Antibody variants against an actinomycete DNA-binding protein

The target was a DNA-binding protein from Actinomycetes, possibly a single domain of it: MRTCVGCRKRELAAELIKMSARPDGDDGYVVVVDTAGNLPGRGAWLHPDQDCLATAIRRRAIARALRIAGSPDTTGVAEQLELLDGPSNRTGSNEHEHTVKSR

The starting binder was an antibody Fv: VH: EVQLVESGAEVKKPGSSVKVSCKASGYTFTYYPIHWVRQAPGQGLEWMGGIALVFNTTYYAQKFQGRVTITADESTSTAYMELSSLRSEDTAVYYCARTGPTARGAFGVWGQGTTVTVSS VL: QSALTQPASVSGSLGQSVTISCTGTSSDIGGYDSVSWYQQHPGKAPNLMIYEDKRLSGVSNRFSGSKSGNTASLTISGLQAEDEADYYCSSLTDSKERVFGGGTKLTVL

Co-folded model of the target and the binder:
């Protein structure tokens, strides 16, 4: 069971995506989706939707959960989630409510 | 140094297809989507679509739906754009671009461009 | 249907300031603070200059961006010869498409 850092609901880990921080320059971080679950450091768990991401960013919950300073770059995650919800989605998932679609 | 390097110029006949490659280096390929933007001679920039490797998903501009296919190969850090049923008006420079960092939807890294000429 | 409207051309003398406008509908521009500006010299790929109201590292402080309602503006002060180029605005629309303005040719007199 993991807690979504956006809406704060507890879910099975399979219903959420794991985010991790990676260094980006001297003092910066980029937030990435950790599909294999093997990146070092703490993880942050999120429903794969824009509302939960926006809430997590607004509350600064991602940096807090990852135990990093500053405002990490979340644009990669945000744009990847937008592609999940677009009409051109090629994954073909048809049972999704809060299920992670990527492998 | 973050770089996107595209394949060489192509001359194509109407009705054929072209596939342009975009090899990324200097960062982890799956961290940011790759997008494709074209520019016809003397014209402005036109977004064609993008790919998110993490979710293996694509998103195409409506104008190109049905004619464009965007793919990628993580093992070679290379994205591809294929445009089918070529017409003379598809003559353009085709750029790949990566988003980020910090600015949502802004293209901070561009390939050098691939000139595709469609002529009889 | 999304489009961003820019003037086709603007001009200014060396040392003067010019402003290039970029106007869209609320769905094209006003719902996001994600307007970006690109400079393109002939034969070159576009180069990101401004995102929102911030300059990229290494971009001269003569370049500044602003937004009011559905209009974004790029201001270039202290015009120099190398500023002569095409300039494009871009935004992420409510429908998640990336759109570009038609471009503005800046001529330095």
């Amino acid at each position: 069971m993991r807690t979504c850092v956006g809406c704060r609901k507890r879910e099975l880990a399979a219903e959420l995506i794991k985010m991790s921080a990676r260094p980006d320059g001297d003092d910066g971080y980029v937030v990435v989706v950790d599909t294999a679950g093997n990146l070092p450091g703490r993880g942050a768990w999120l429903h794969p939707d824009q509302d939960c991401l926006a809430t997590a960013i607004r509350r600064r919950a991602i940096a807090r959960a990852l135990r990093i300073a500053g405002s990490p770059d979340t644009t990669g995650v945000a744009e990847q989630l937008e592609l999940l919800d677009g009409p051109s989605n090629r994954t073909g998932s048809n049972e999704h409510e809060h299920t992670v679609k990527s492998r | 140094e973050v770089q996107l390097v595209e394949s060489g110029a192509e001359v194509k006949k109407p009705g054929s297809s072209v596939k342009v490659s975009c090899k990324a280096s200097g960062y982890t390929f799956t961290y940011y989507p790759i997008h494709w933007v074209r520019q016809a001679p003397g014209q402005g920039l036109e977004w064609m679509g993008g790919i998110a490797l993490v979710f293996n998903t694509t998103y195409y501009a409506q104008k190109f739906q049905g004619r464009v296919t965007i793919t990628a190969d993580e093992s070679t850090s290379t994205a591809y754009m294929e445009l089918s049923s070529l017409r003379s008006e598809d003559t353009a420079v085709y750029y790949c671009a990566r988003t980020g960092p910090t600015a949502r939807g802004a293209f901070g890294v561009w390939g050098q461009g691939t000139t595709v000429t469609v002529s009889s | 249907q999304s489009a961003l409207t820019q003037p086709a051309s603007v001009s200014g003398s060396l040392g003067q300031s010019v402003t290039i406008s970029c106007t869209g509908t609320s769905s094209d521009i006003g719902g996001y603070d994600s307007v970006s500006w690109y400079q393109q010299h002939p034969g070159k790929a576009p180069n990101l200059m401004i995102y929102e109201d911030k300059r990229l590292s290494g971009v001269s402080n003569r370049f500044s961006g602003s937004k009011s309602g559905n209009t974004a503006s790029l201001t270039i002060s202290g015009l120099q010869a190398e500023d002569e180029a095409d300039y494009y605005c871009s935004s992420l629309t409510d429908s998640k498409e990336r759109v570009f303005g038609g471009g503005t040719k800046l001529t330095v007199l």

Binder residues carry H: for the heavy chain or L: for the light chain, and unprefixed residues belong to the target. Numbering runs sequentially along each chain, not by an antibody scheme. All structures and changes in binding were predicted by computer, and none was measured in an experiment.

The site centered on a target helix spanning T75 to L84, which offered acidic E79 and E82, polar Q80, and the leucines L81, L83 and L84. D73 lay in the loop before it, and I17, R22, V32 and V33 in nearby strands. All three heavy-chain CDR loops met this surface. Each trial was compared with the incumbent, the best design up to that point.

Trial 1 made the swap H:V54H in CDR-H2, where valine rested against V33 and Q80 and its backbone hydrogen-bonded to Q80. The swap was predicted to be very harmful. The variant could not be placed reliably on the target, so its contacts were unknown. A larger, more polar ring probably fit poorly in a spot that suited a compact hydrophobic side chain.

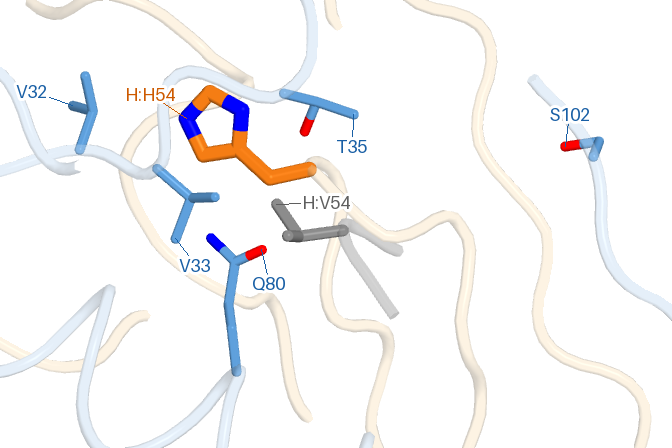
H:V54H with the old side chain in gray, the new one in orange, and target residues including V32, V33 and Q80 in blue. Dashes in these pictures mark polar contacts in a single prediction; a bond that most other predictions lack is treated as absent in the text.

Trial 2 paired H:Y31F in CDR-H1 with H:G105S in CDR-H3. The tyrosine lay against R22 and V32 with a backbone hydrogen bond to Q80, and the glycine backbone bonded to E79. Together they were predicted to be harmful, and no dependable binding geometry emerged. Either losing the tyrosine hydroxyl or crowding the glycine position could have been responsible.

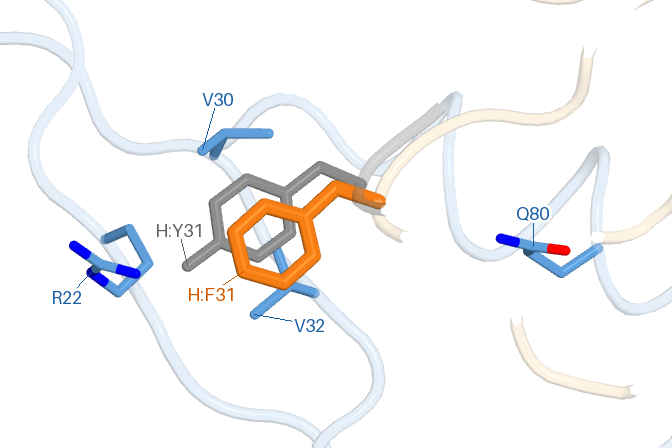
H:Y31F with target residues R22, V30, V32 and Q80.

In trial 3, H:T57F replaced a CDR-H2 threonine that touched L83. The prediction was that this was harmless but no improvement, and the incumbent stayed. The ring reached both L83 and L84 while the binder shifted position, so extra hydrophobic contact here was apparently not enough.

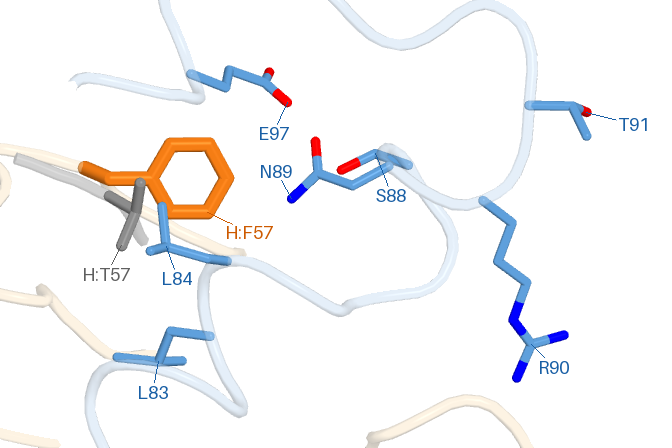
H:T57F with target residues including L83, L84, S88 and N89.

Trial 4 changed CDR-H3 twice, with H:G100P and H:T102N. The glycine had only grazed T75, and the threonine backbone had hydrogen-bonded to D73. The pair was predicted to be helpful, and both swaps entered the incumbent.

H:P100 still only grazed T75. H:N102 kept the bond to D73, leaned on that residue, and added hydrogen bonds from its backbone to T75 and from its side chain to the T74 backbone. Further bonds appeared between the H:A103 backbone and T75, and between H:H35 and E79. The amide may have anchored the loop and the proline may have stiffened it, though this trial alone could not divide the credit.

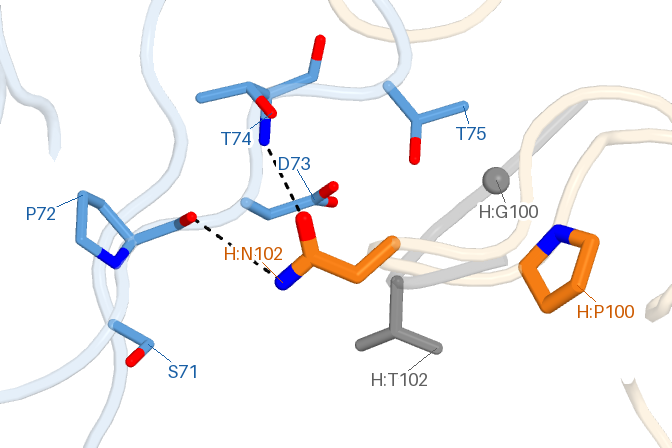
H:T102N and H:G100P with the target stretch from S71 to T75.

Trial 5 tested H:T99L, at a CDR-H3 threonine lying against T75 and E79. It came out as harmful in the prediction. Leucine made only faint contact with E79, the binder moved, and the backbone bonds from H:N102 to D73 and T75 and from H:A103 to T75 disappeared. The bulkier side chain seemed to have displaced the loop.

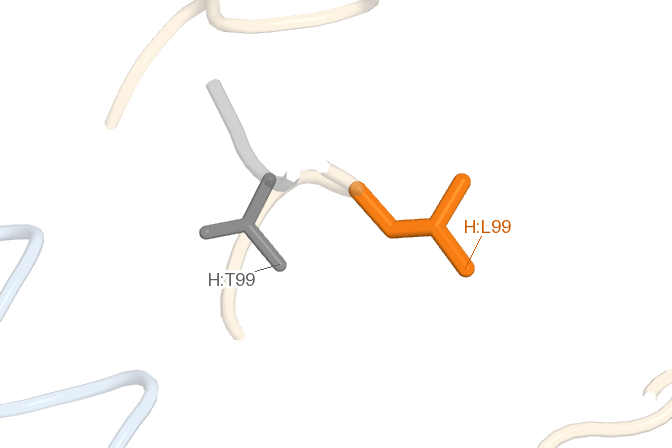
H:T99L, with the old binder overlaid on the new pose and no target residue near enough to draw.

Trial 6 combined H:P33H in CDR-H1 with L:G31W in CDR-L1. The proline sat against E79, while the glycine had no consistent target contact. This combination was predicted to be very harmful and gave no trustworthy complex. Histidine may have crowded the helix where proline had fit, but the two swaps were not separated here.

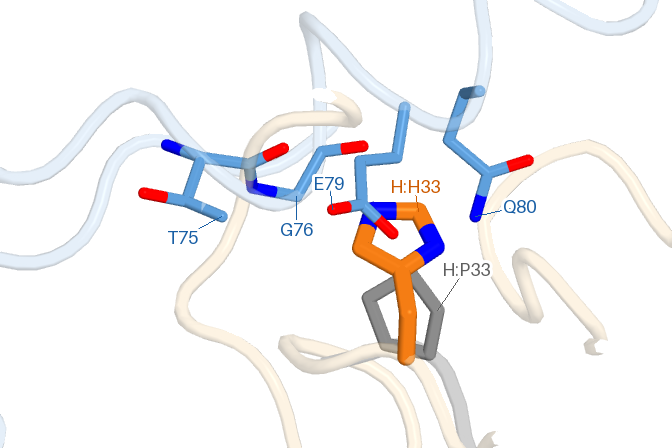
H:P33H overlaid on the earlier pose, with target residues T75, G76, E79 and Q80.

Trial 7 made L:R98L in CDR-L3, whose arginine formed salt bridges with E79 and E82. The predicted effect was very harmful, with the binder's placement left uncertain. Leucine cannot pair with carboxylates, so the likely cause was that both glutamates lost a positive partner.

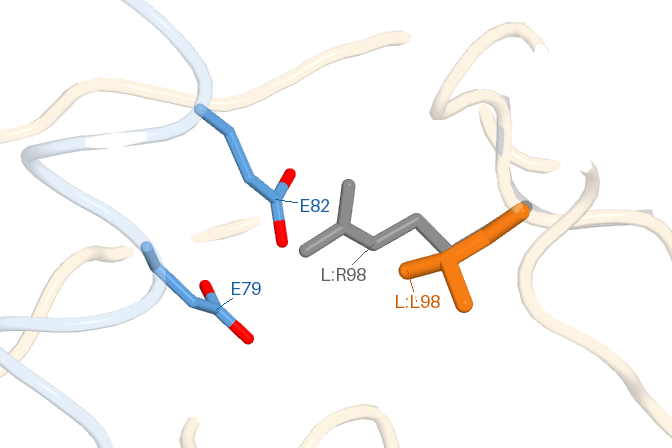
L:R98L overlaid on the earlier pose, with target residues E79 and E82.

Trial 8 replaced the same salt-bridging arginine through L:R98F and added L:L92F, at a CDR-L3 leucine that just brushed E82. These swaps were predicted to be harmful. L:F92 settled against E82, but L:F98 scarcely reached E79, and the H:H35 bond to E79 and the L:K96 contact with E82 were lost. The backbones of H:L53 and H:V54 gained bonds to Q80, and H:R104 met A78. Those gains apparently could not replace the charge pairing.

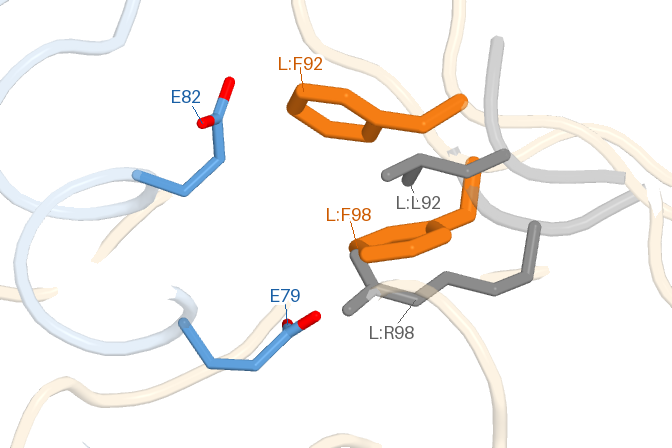
L:R98F and L:L92F with target residues E79 and E82.

In trial 9, H:N102T replaced the asparagine that bonded to D73, T74 and T75, leaving H:P100 in place. The reversal was predicted to be harmful. Threonine kept only the backbone bond to D73, and H:A103 lost its bond to T75, although H:R104 gained contact with A78. Asparagine therefore mattered in its own right, probably through its wider hydrogen-bond network.

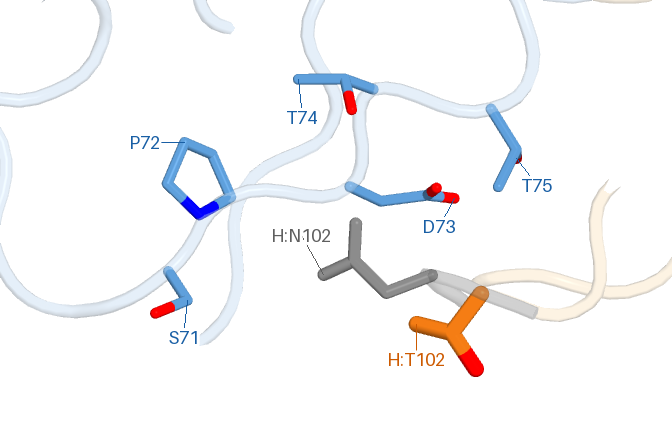
H:N102T with the target stretch from S71 to T75.

Trial 10 joined H:A52D in CDR-H2 with H:P101I in CDR-H3. The alanine had touched Q80 and L83, and the proline D73. The pair was predicted to be harmless, with no gain, and was not kept. H:D52 hydrogen-bonded to Q80 but left L83, while H:I101 stayed against D73. The binder shifted, bringing H:R104 onto A78 and taking L:K96 off E82. Gains and losses may have cancelled.

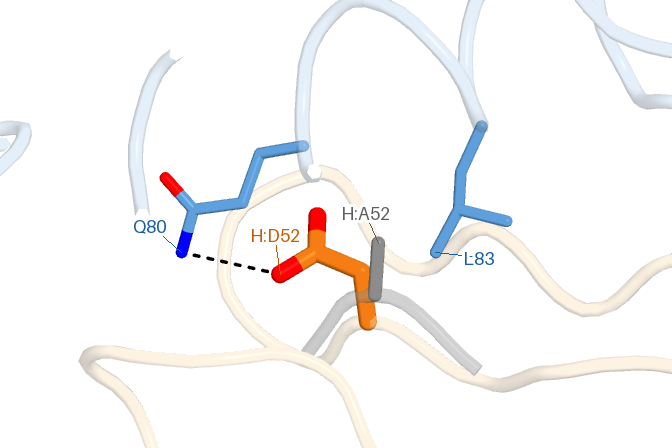
H:A52D with target residues Q80 and L83, the old binder overlaid on the new pose.

Trial 11 tried L:G31W alone, at the CDR-L1 glycine with no lasting target contact. It was predicted to be harmless and left the incumbent unchanged. Tryptophan found no steady partner either, which pointed to H:P33H as the likely source of the damage in trial 6.

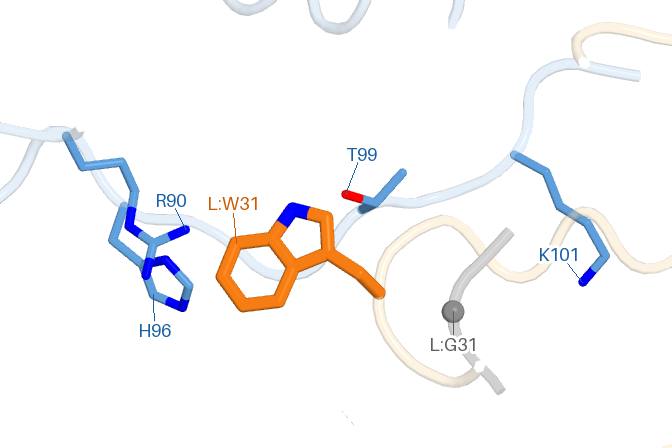
L:G31W with target residues R90, H96, T99 and K101.

Trial 12 made L:D94S, at a CDR-L3 aspartate that did not consistently meet the target. The predicted effect was neutral, and the swap was dropped. H:R104 picked up contact with A78, but the serine stayed unengaged, suggesting that this position contributed little.

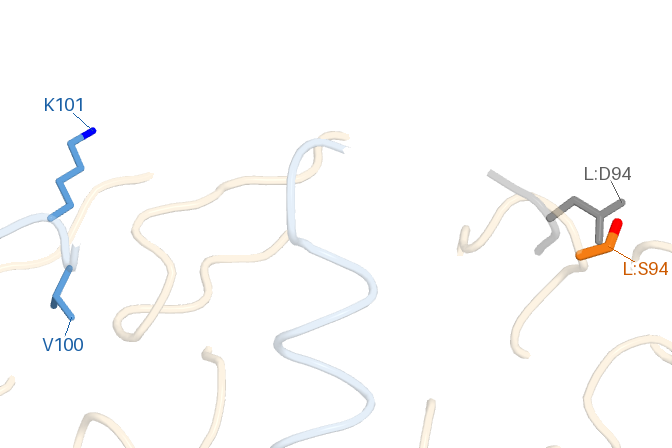
L:D94S with target residues V100 and K101.

Trial 13 combined H:T99L with H:R104P in CDR-H3. The threonine had rested on T75 and E79, and the arginine had made a hydrogen bond to Q50 and a salt bridge with E82. The result was predicted to be harmful. Leucine again only skimmed E79, proline held no regular contact, and the shifted binder lost backbone bonds from H:A103 to T75 and H:G105 to E79. Removing a salt bridge plausibly cost something, but H:T99L had been unfavorable alone, so the proline's share remained unclear.

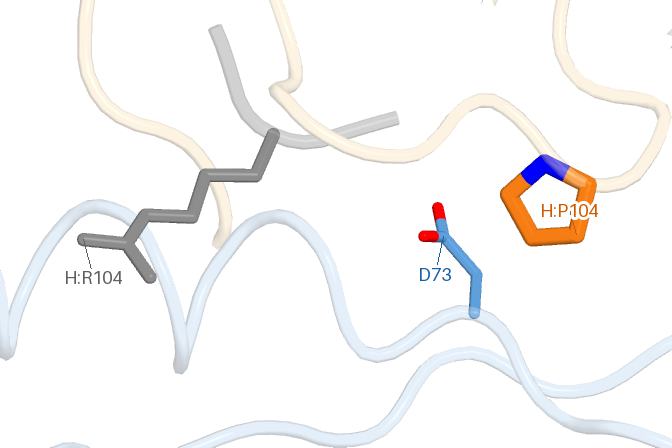
H:R104P with target residue D73, the old binder overlaid on the new pose.

Trial 14 swapped two CDR-H2 neighbors, H:T57R and H:T58A. In the incumbent, the first threonine only brushed L83 and the second had no stable contact. The pair was predicted to be very helpful, and both were carried forward.

H:R57 lay against L84, and H:A58 lightly touched L83, S88 and N89. H:H35 gained contact with L83, and the backbones of H:L53 and H:V54 bonded to Q80, the latter restoring a bond seen in the starting design. Because phenylalanine at H:57 had also reached L84 without benefit, that contact alone did not explain the result. Better seating of the whole loop was a plausible reason, and neither swap could be credited separately.

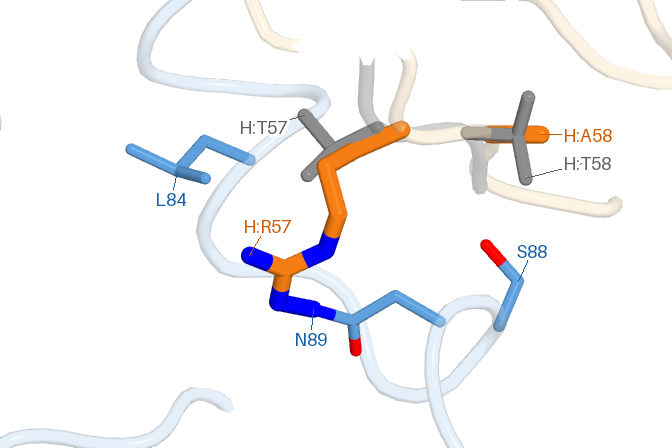
H:T57R and H:T58A with target residues L84, S88 and N89, the old binder overlaid on the new pose.

Trial 15 made H:L53T in CDR-H2, where leucine engaged Q80 only through its backbone. This swap was predicted to be helpful and joined the incumbent. Threonine kept the backbone bond and added a side-chain hydrogen bond to Q80. Its hydroxyl suited the glutamine amide, which probably outweighed the loss of contacts from H:Y59 and H:Y60 to S88.

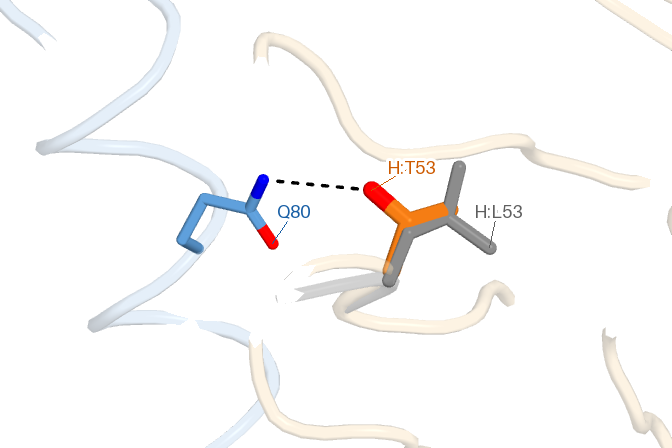
H:L53T with target residue Q80.

The best design overall carried H:L53T, H:T57R, H:T58A, H:G100P and H:T102N. It was predicted to bind far better than the start, with a confidently modelled interface.

Its sequence was: VH: EVQLVESGAEVKKPGSSVKVSCKASGYTFTYYPIHWVRQAPGQGLEWMGGIATVFNRAYYAQKFQGRVTITADESTSTAYMELSSLRSEDTAVYYCARTPPNARGAFGVWGQGTTVTVSS VL: QSALTQPASVSGSLGQSVTISCTGTSSDIGGYDSVSWYQQHPGKAPNLMIYEDKRLSGVSNRFSGSKSGNTASLTISGLQAEDEADYYCSSLTDSKERVFGGGTKLTVL

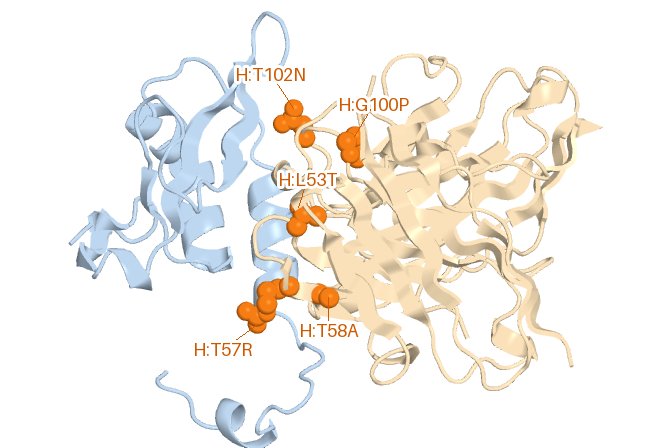
The whole final complex, with the target in pale blue, the binder in pale orange, and side chains that differ from the start as orange spheres.

The predictions favored a binder that matched each kind of chemistry on the target helix. The acids E79 and E82 called for a positive partner, most clearly arginine at L:98, with H:R104 and H:H35 alongside. Q80 was best served by CDR-H2 backbone hydrogen bonds and a small hydroxyl side chain at H:53. Compact H:V54 and aromatic H:F55 covered the neighboring hydrophobic patch, while H:R57 and H:A58 were favored as a pair near the helix end. At the other end, asparagine was preferred over threonine at H:102 for bonding along D73 to T75.

The predictions argued against hydrophobic replacements for L:R98, against changing H:Y31 and H:G105 together to phenylalanine and serine, and against larger side chains at H:54, H:99 and probably H:33. Swaps at the unengaged positions L:31 and L:94 made little difference. Overall, they favored compact residues where the fit was close, positive charge opposite the glutamates, and hydrogen bonds around Q80 and the start of the helix.